Biochemist: The target is a DUF4880 domain-containing protein from Burkholderiales: METNEWIARCSARLHAQWPRLHREQRDEVARDLWHDQRWQQSEPEVAVVEWLSQGIPVPVGTQL

The starting binder is an antibody Fv: VH: EVHLLESGGNLVQPGGSLRLSCAASGFDIYVFPFSWVRQAPGKGLEWVSGVMLYVNIRDYADAVKGRFTITRDNSKNTLYLQMNSLRAEDTAIYYCAKGLNVDHYGLLDSWGQGTLVTVSS VL: DIQMTQSPSSLSASVGDRVTITCQASQDISDELAWYQQKPGKAPELRIYDASTLHTGVPSRFSGSGSGTDFTFTISSLQPEDIATYYCQQVASSVATFGPGTKVDIK

Co-folded model of the target and the binder:
Amino acid sequence: METNEWIARCSARLHAQWPRLHREQRDEVARDLWHDQRWQQSEPEVAVVEWLSQGIPVPVGTQL
Amino acid sequence: EVHLLESGGNLVQPGGSLRLSCAASGFDIYVFPFSWVRQAPGKGLEWVSGVMLYVNIRDYADAVKGRFTITRDNSKNTLYLQMNSLRAEDTAIYYCAKGLNVDHYGLLDSWGQGTLVTVSS
Amino acid sequence: DIQMTQSPSSLSASVGDRVTITCQASQDISDELAWYQQKPGKAPELRIYDASTLHTGVPSRFSGSGSGTDFTFTISSLQPEDIATYYCQQVASSVATFGPGTKVDIK
Repeated sequence: METNEWIARCSARLHAQWPRLHREQRDEVARDLWHDQRWQQSEPEVAVVEWLSQGIPVPVGTQL
Repeated sequence: EVHLLESGGNLVQPGGSLRLSCAASGFDIYVFPFSWVRQAPGKGLEWVSGVMLYVNIRDYADAVKGRFTITRDNSKNTLYLQMNSLRAEDTAIYYCAKGLNVDHYGLLDSWGQGTLVTVSS
Repeated sequence: DIQMTQSPSSLSASVGDRVTITCQASQDISDELAWYQQKPGKAPELRIYDASTLHTGVPSRFSGSGSGTDFTFTISSLQPEDIATYYCQQVASSVATFGPGTKVDIK
């Protein structure tokens, strides 16, 4: 998968989880995740869920 | 009970540096967003910077970008605002405030009392 | 950056009067607007978010409305404890700009 495609899909998944996080902020988080080798071989949506499951706060009333 | 206590405000000369502290109690600073907001004497509120530590996001208003930096000390549950190259127009009361929601640092539901920074020759 | 304006800059009204303050954004911000009350010598307090949602514990005489670029904050029956400066704030961008404020006094 192309790096830009991975980042775009990751950013979209982050938006679903954090509706108020703006696009430029989501893209920054997505790029940080891409540069962490733990996530590069995962699908971006899977990487987000696994990363968030490590105790990252999410808005009240949302699910992974 | 959520409490925020700013400190470190002082009189400094133009071009000087100052570090403000925001000590939090009643919650863990890592899991909430924060903003620094300033108010020049007799003036309105001006957003200065915001942080979401859990996603490593730090943003700054253009007026302070490159001069101000947010840092933290988790062992003291404290945020810092490092202010360099200070100018007279940076004179203000500086507030630290906690975000209502974990996904934005702008909806500020808990504020400290403020700390006064004066930049004067 | 998104520029915010407020009208009026100040007003005086009698106890029991309906007070209306407006706020305008330089571009469409949907409903991503908050209102704060700052009493003299105090830190600001959040009153309204998402344009119209009352924050917990805020009296029902306060209300907000609007979407897009034009927003209204209303106190249905002004009380003496409502003497303050009121600020809008957009949260639609990473630079969370405040409006210039509206000072409200009692006649």

Where do they meet?

Structural biologist: On the target's helical residues E24, Q25, E28, V29 and W51, and its loop stretches W18 to H22 and I56 to P59. Binder residues carry HC or LC, for heavy or light chain, and are numbered sequentially along each; unlabelled residues are the target's. All structures and outcomes here come from prediction, not measurement.

Biochemist: The first round is HC V to L at position 55, in CDR-H2.

Structural biologist: The valine packs against W18, V29 and W51. Leucine ranks about the same, so it is not kept. It also reaches L21, suggesting that this hydrophobic patch accommodates either size.

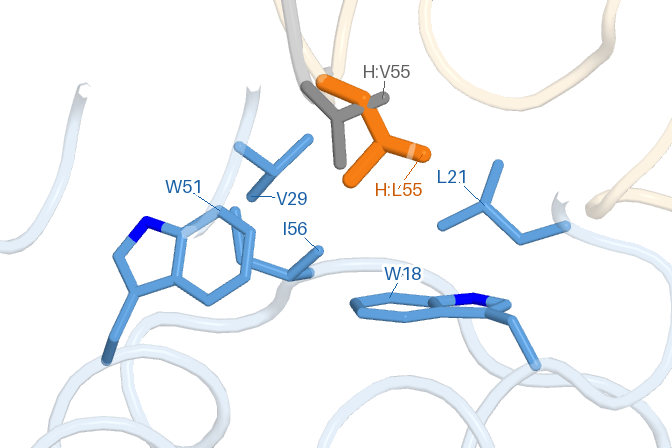
HC V to L at position 55 beside W18, L21, V29 and W51, with the old side chain gray, the new orange and target residues blue. Dashes in these pictures mark polar contacts in a single prediction; the discussion ignores those that don't recur across predictions.

Biochemist: What about HC Y to A at position 105, in CDR-H3?

Structural biologist: The tyrosine hydrogen-bonds to Q25. The substitution is expected to hurt. No reliable pose emerges, plausibly because alanine offers neither the ring nor the hydroxyl.

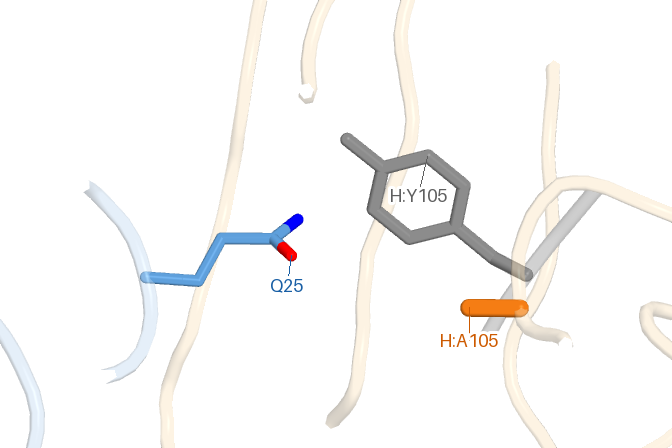
HC Y to A at position 105, with Q25.

Biochemist: Next come HC Y to I at position 54, LC A to S at position 92 and LC S to R at position 94.

Structural biologist: HC Y54 lies against I56 and P57. In CDR-L3, the LC A92 backbone hydrogen-bonds to H22, while LC S94 grazes H22, E24 and Q25. The trio ranks lower. Its placement is uncertain, and this round cannot single out a cause.

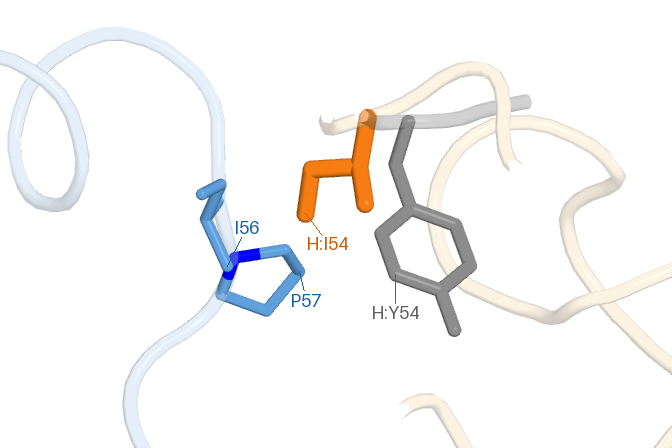
HC Y to I at position 54, with I56 and P57.

Biochemist: And HC I to T at position 57, with LC D to A at position 50?

Structural biologist: The isoleucine rests on Q25 and V29; the aspartate, in CDR-L2, forms a salt bridge with R20. This ranks far lower, with no dependable pose. Reduced hydrophobic surface, the missing charge or both could be responsible.

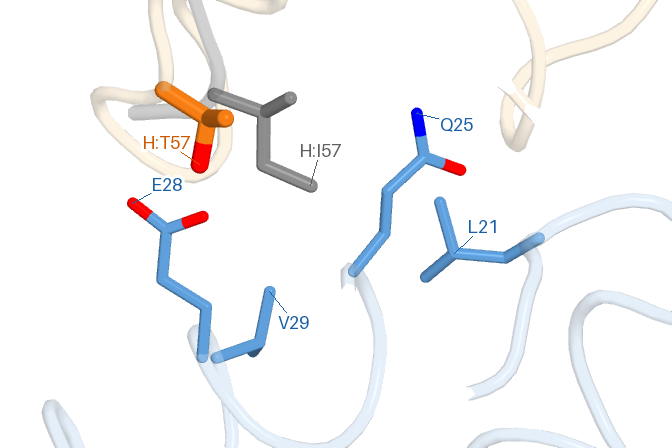
HC I to T at position 57, overlaid on the earlier pose near Q25 and V29.

Biochemist: How about HC Y to R at position 105?

Structural biologist: That again replaces the hydrogen-bond partner of Q25, and it is expected to hurt badly. The complex is not reliably placed. Arginine can donate hydrogen bonds, but apparently a flexible, charged chain is no substitute for this ring.

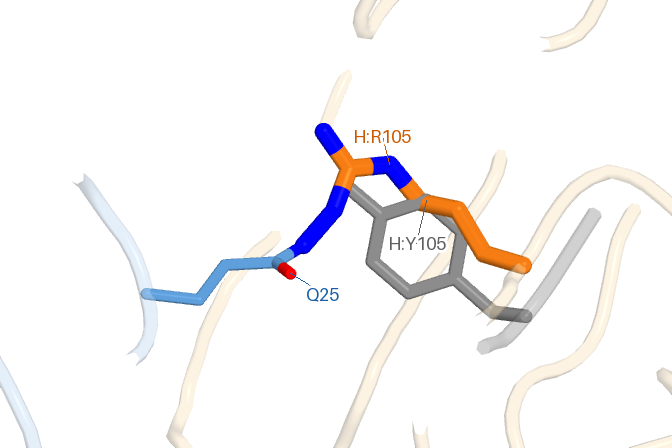
HC Y to R at position 105, with Q25.

Biochemist: Then HC V to L at position 102, with LC S to F at position 94?

Structural biologist: The CDR-H3 valine sits against P57, V58 and P59, and the serine skims H22, E24 and Q25. The pair ranks far lower. Either larger side chain might fit poorly, but without a trustworthy pose that is conjecture.

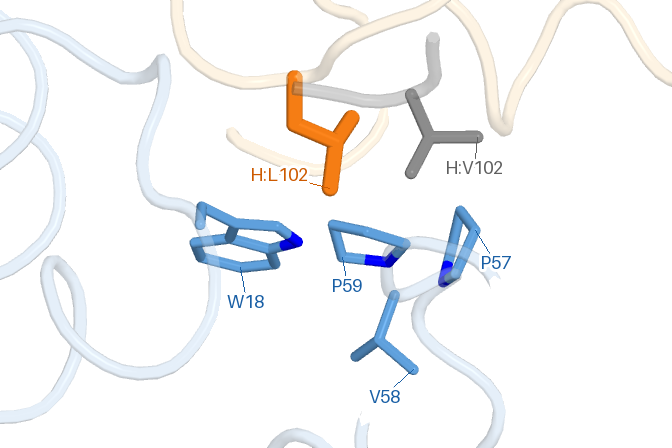
HC V to L at position 102, overlaid on the earlier pose near P57, V58 and P59.

Biochemist: What does LC S to R at position 94 do alone?

Structural biologist: The serine makes only those glancing contacts. Arginine ranks higher and gives the best design so far. It forms salt bridges with E24 and E28 and leans on Q25, so its length and charge seem to suit this acidic helix face. The earlier trio's drop therefore probably involved its other substitutions.

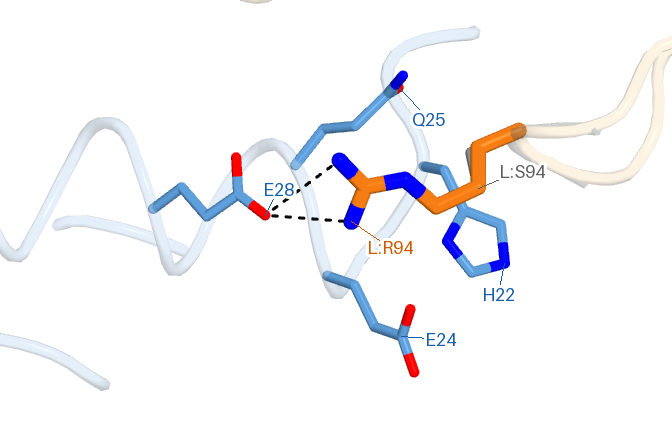
LC S to R at position 94, with H22, E24, Q25 and E28.

Biochemist: On that design, HC Y to L at position 54?

Structural biologist: Here the tyrosine packs on P57. Leucine ranks far lower and yields no convincing pose. Aromatic rings stack well against proline, which leucine may be unable to mimic.

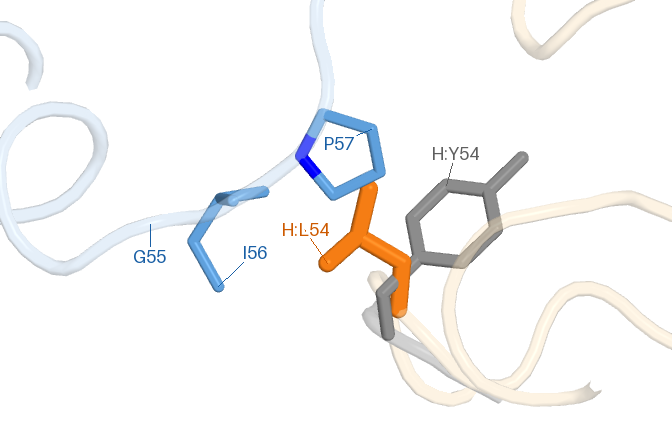
HC Y to L at position 54, overlaid on the earlier pose near G55, I56 and P57.

Biochemist: And HC Y to L at position 54 together with HC V to I at position 102?

Structural biologist: Both old residues touch P57, and the valine also meets V58 and P59. Again the result ranks far lower, with an uncertain pose. The leucine alone did that too, so we learn little about the isoleucine.

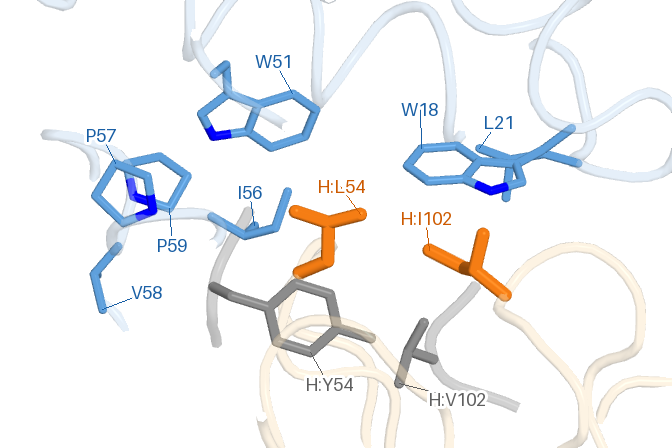
HC Y to L at position 54 and V to I at position 102, with W18 and I56 to P59.

Biochemist: Now three HC substitutions: L to F at position 53, V to L at position 55 and H to L at position 104.

Structural biologist: HC L53 has no consistent target contact, HC V55 meets W18, V29 and W51, and HC H104 lies against R20. Together they are expected to help, and all are carried forward. HC F53 stays off the target, HC L55 adds L21, and HC L104 still contacts R20.

Nearby, HC V31 picks up P57, HC Y54 reaches W18 and HC N101 hydrogen-bonds to R20. Lost are the LC D50 salt bridge, the HC V102 contact with P57 and the backbone bond from HC D103 to L21. With so much rearranged, no single substitution earns the credit.

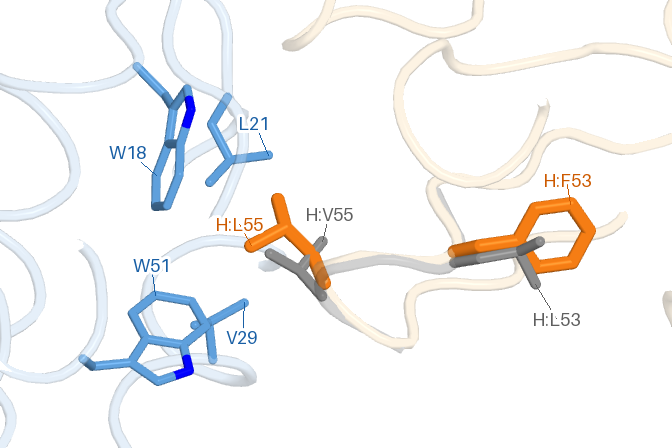
HC V to L at position 55 and L to F at position 53, with W18, L21, V29 and W51.

Biochemist: What about LC V to L at position 91?

Structural biologist: The valine only brushes H22. The ranking is essentially unchanged, and valine stays. Leucine makes equally little contact, so the extra carbon seems to have nothing to engage.

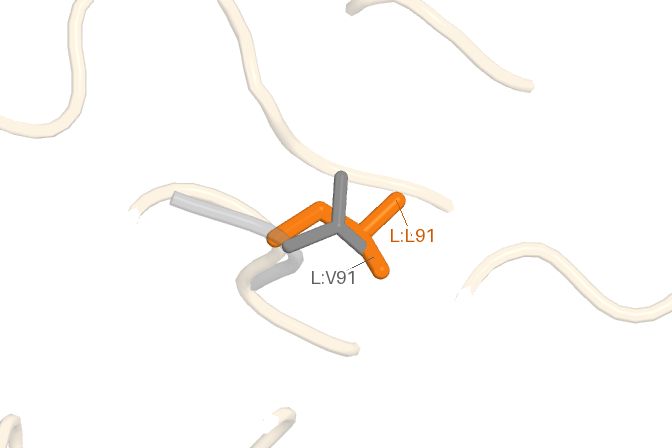
LC V to L at position 91, with no target residue near enough to draw.

Biochemist: Then HC L to T at position 55, with LC S to D at position 93?

Structural biologist: The leucine nestles among W18, L21, V29 and W51; the serine's backbone hydrogen-bonds to H22. These are expected to hurt considerably, and no firm pose results. Threonine may be too polar for that patch, or aspartate unwelcome near the acidic helix; the effects are not separable.

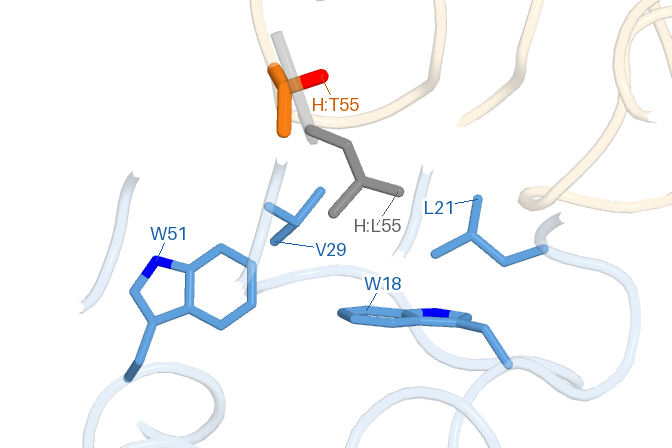
HC L to T at position 55, overlaid on the earlier pose near W18, L21, V29 and W51.

Biochemist: And HC V to I at position 102 by itself?

Structural biologist: In the best design so far, the valine packs only on P59. Isoleucine ranks higher and is kept. It spans P57, V58 and P59, probably because it extends valine's reach while preserving its beta-branched shape.

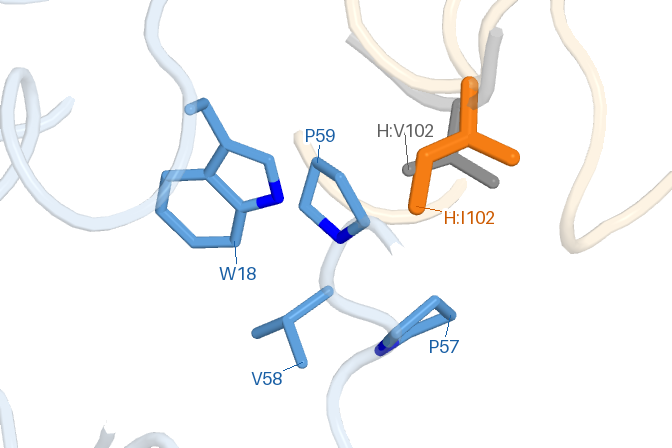
HC V to I at position 102, with W18, P57, V58 and P59.

Biochemist: How does HC Y to L at position 54 fare in this setting?

Structural biologist: The tyrosine now hydrogen-bonds to W18 and packs on W18, I56 and P57. Leucine ranks lower. It retains only I56, while HC L55 loses V29 and HC I102 loses P57 and V58. The ring appears to steady its neighbours too.

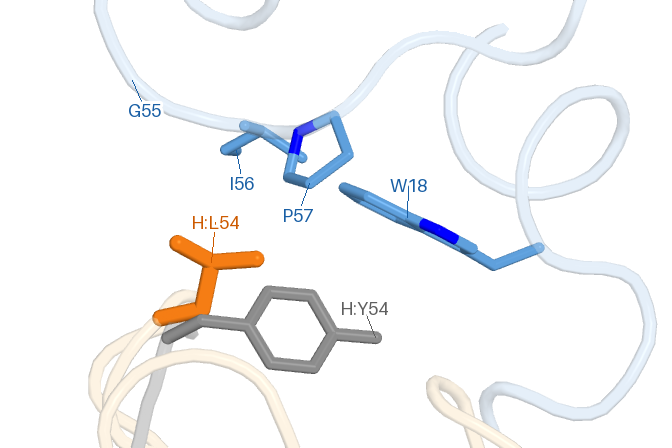
HC Y to L at position 54, with W18, I56 and P57.

Biochemist: Next, HC M to I at position 52 and HC L to Y at position 107.

Structural biologist: The methionine contacts L21, and the leucine has no regular target partner. The pair is expected to help and becomes the best design so far. HC I52 only grazes L21, as HC Y107 does R20. LC D50 regains its salt bridge with R20, and the LC V91 backbone bonds to H22, while HC N101 loses its hydrogen bond and HC D103 its salt bridge to R20. The benefit may be indirect, and could come from either substitution.

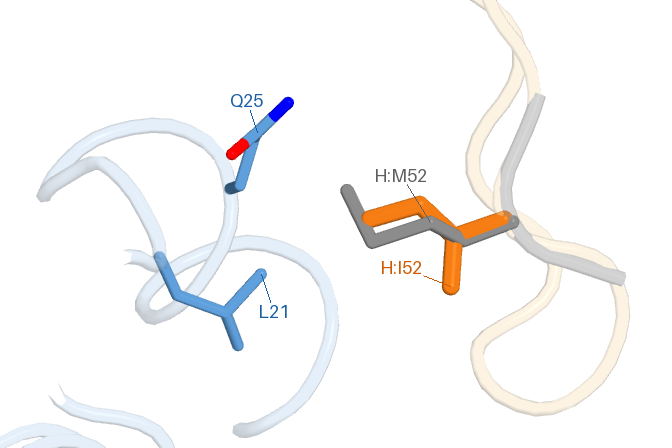
HC M to I at position 52, with L21 and Q25.

Biochemist: What of HC Y to A at position 105 on this design?

Structural biologist: The tyrosine still hydrogen-bonds to Q25. Alanine ranks far lower. It makes no steady contact, and the binder shifts: HC V31 leaves P57, HC N101 leaves R20, and HC Y54 loses its hydrogen bond to W18. New contacts with W18 and H22 evidently do not compensate, suggesting that the tyrosine helps set the orientation.

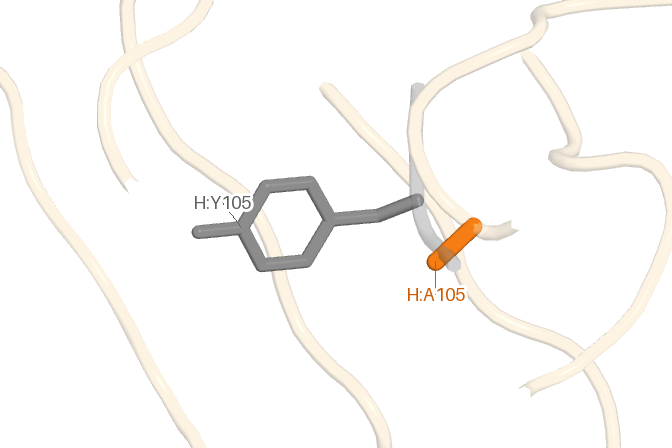
HC Y to A at position 105, with the old binder overlaid on the new pose and no target residue near enough to draw.

Biochemist: And LC D to E at position 50?

Structural biologist: The aspartate pairs with R20. Glutamate is expected to hurt substantially. Yet it keeps the salt bridge and packs on R20, and the LC A92 backbone gains a bond to H22. The contacts do not explain this drop.

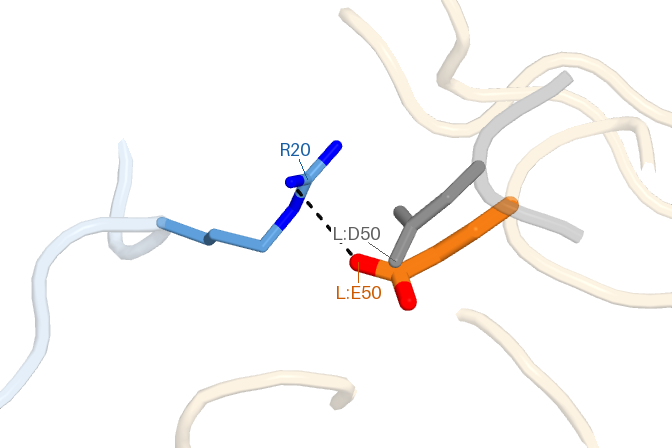
LC D to E at position 50, with R20.

Biochemist: Which design is best overall?

Structural biologist: The one carrying HC I52, F53, L55, I102, L104 and Y107, plus LC R94. It ranks far higher than the start, and its interface is predicted with confidence: VH: EVHLLESGGNLVQPGGSLRLSCAASGFDIYVFPFSWVRQAPGKGLEWVSGVIFYLNIRDYADAVKGRFTITRDNSKNTLYLQMNSLRAEDTAIYYCAKGLNIDLYGYLDSWGQGTLVTVSS VL: DIQMTQSPSSLSASVGDRVTITCQASQDISDELAWYQQKPGKAPELRIYDASTLHTGVPSRFSGSGSGTDFTFTISSLQPEDIATYYCQQVASRVATFGPGTKVDIK

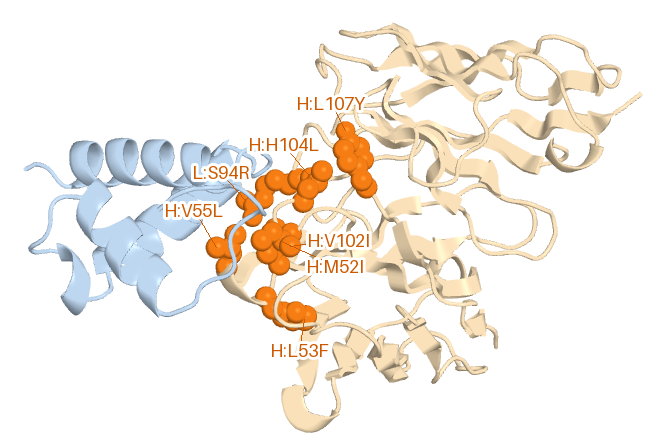
The final complex, target pale blue and binder pale orange, with side chains that differ from the start as orange spheres.

Biochemist: So what does this target want from a binder?

Structural biologist: The predictions favor hydrophobic packing bordered by specific polar partners. That means tyrosine at HC 54 against W18, I56 and P57, leucine or valine at HC 55 in the patch around V29 and W51, and isoleucine at HC 102 along P57 to P59. They also favor tyrosine at HC 105 for Q25, arginine at LC 94 for the acidic helix, and aspartate at LC 50 for R20. HC I57, D59 and D103 and the CDR-L3 backbone bonds to H22 complete the modelled interface, though their individual contributions are untested.

They argue against replacing either tyrosine and against lengthening LC D50, even with its charge preserved. Threonine at HC 55 or 57, leucine at HC 102, aspartate at LC 93 and phenylalanine at LC 94 also merit caution, but each ranked lower only alongside another substitution.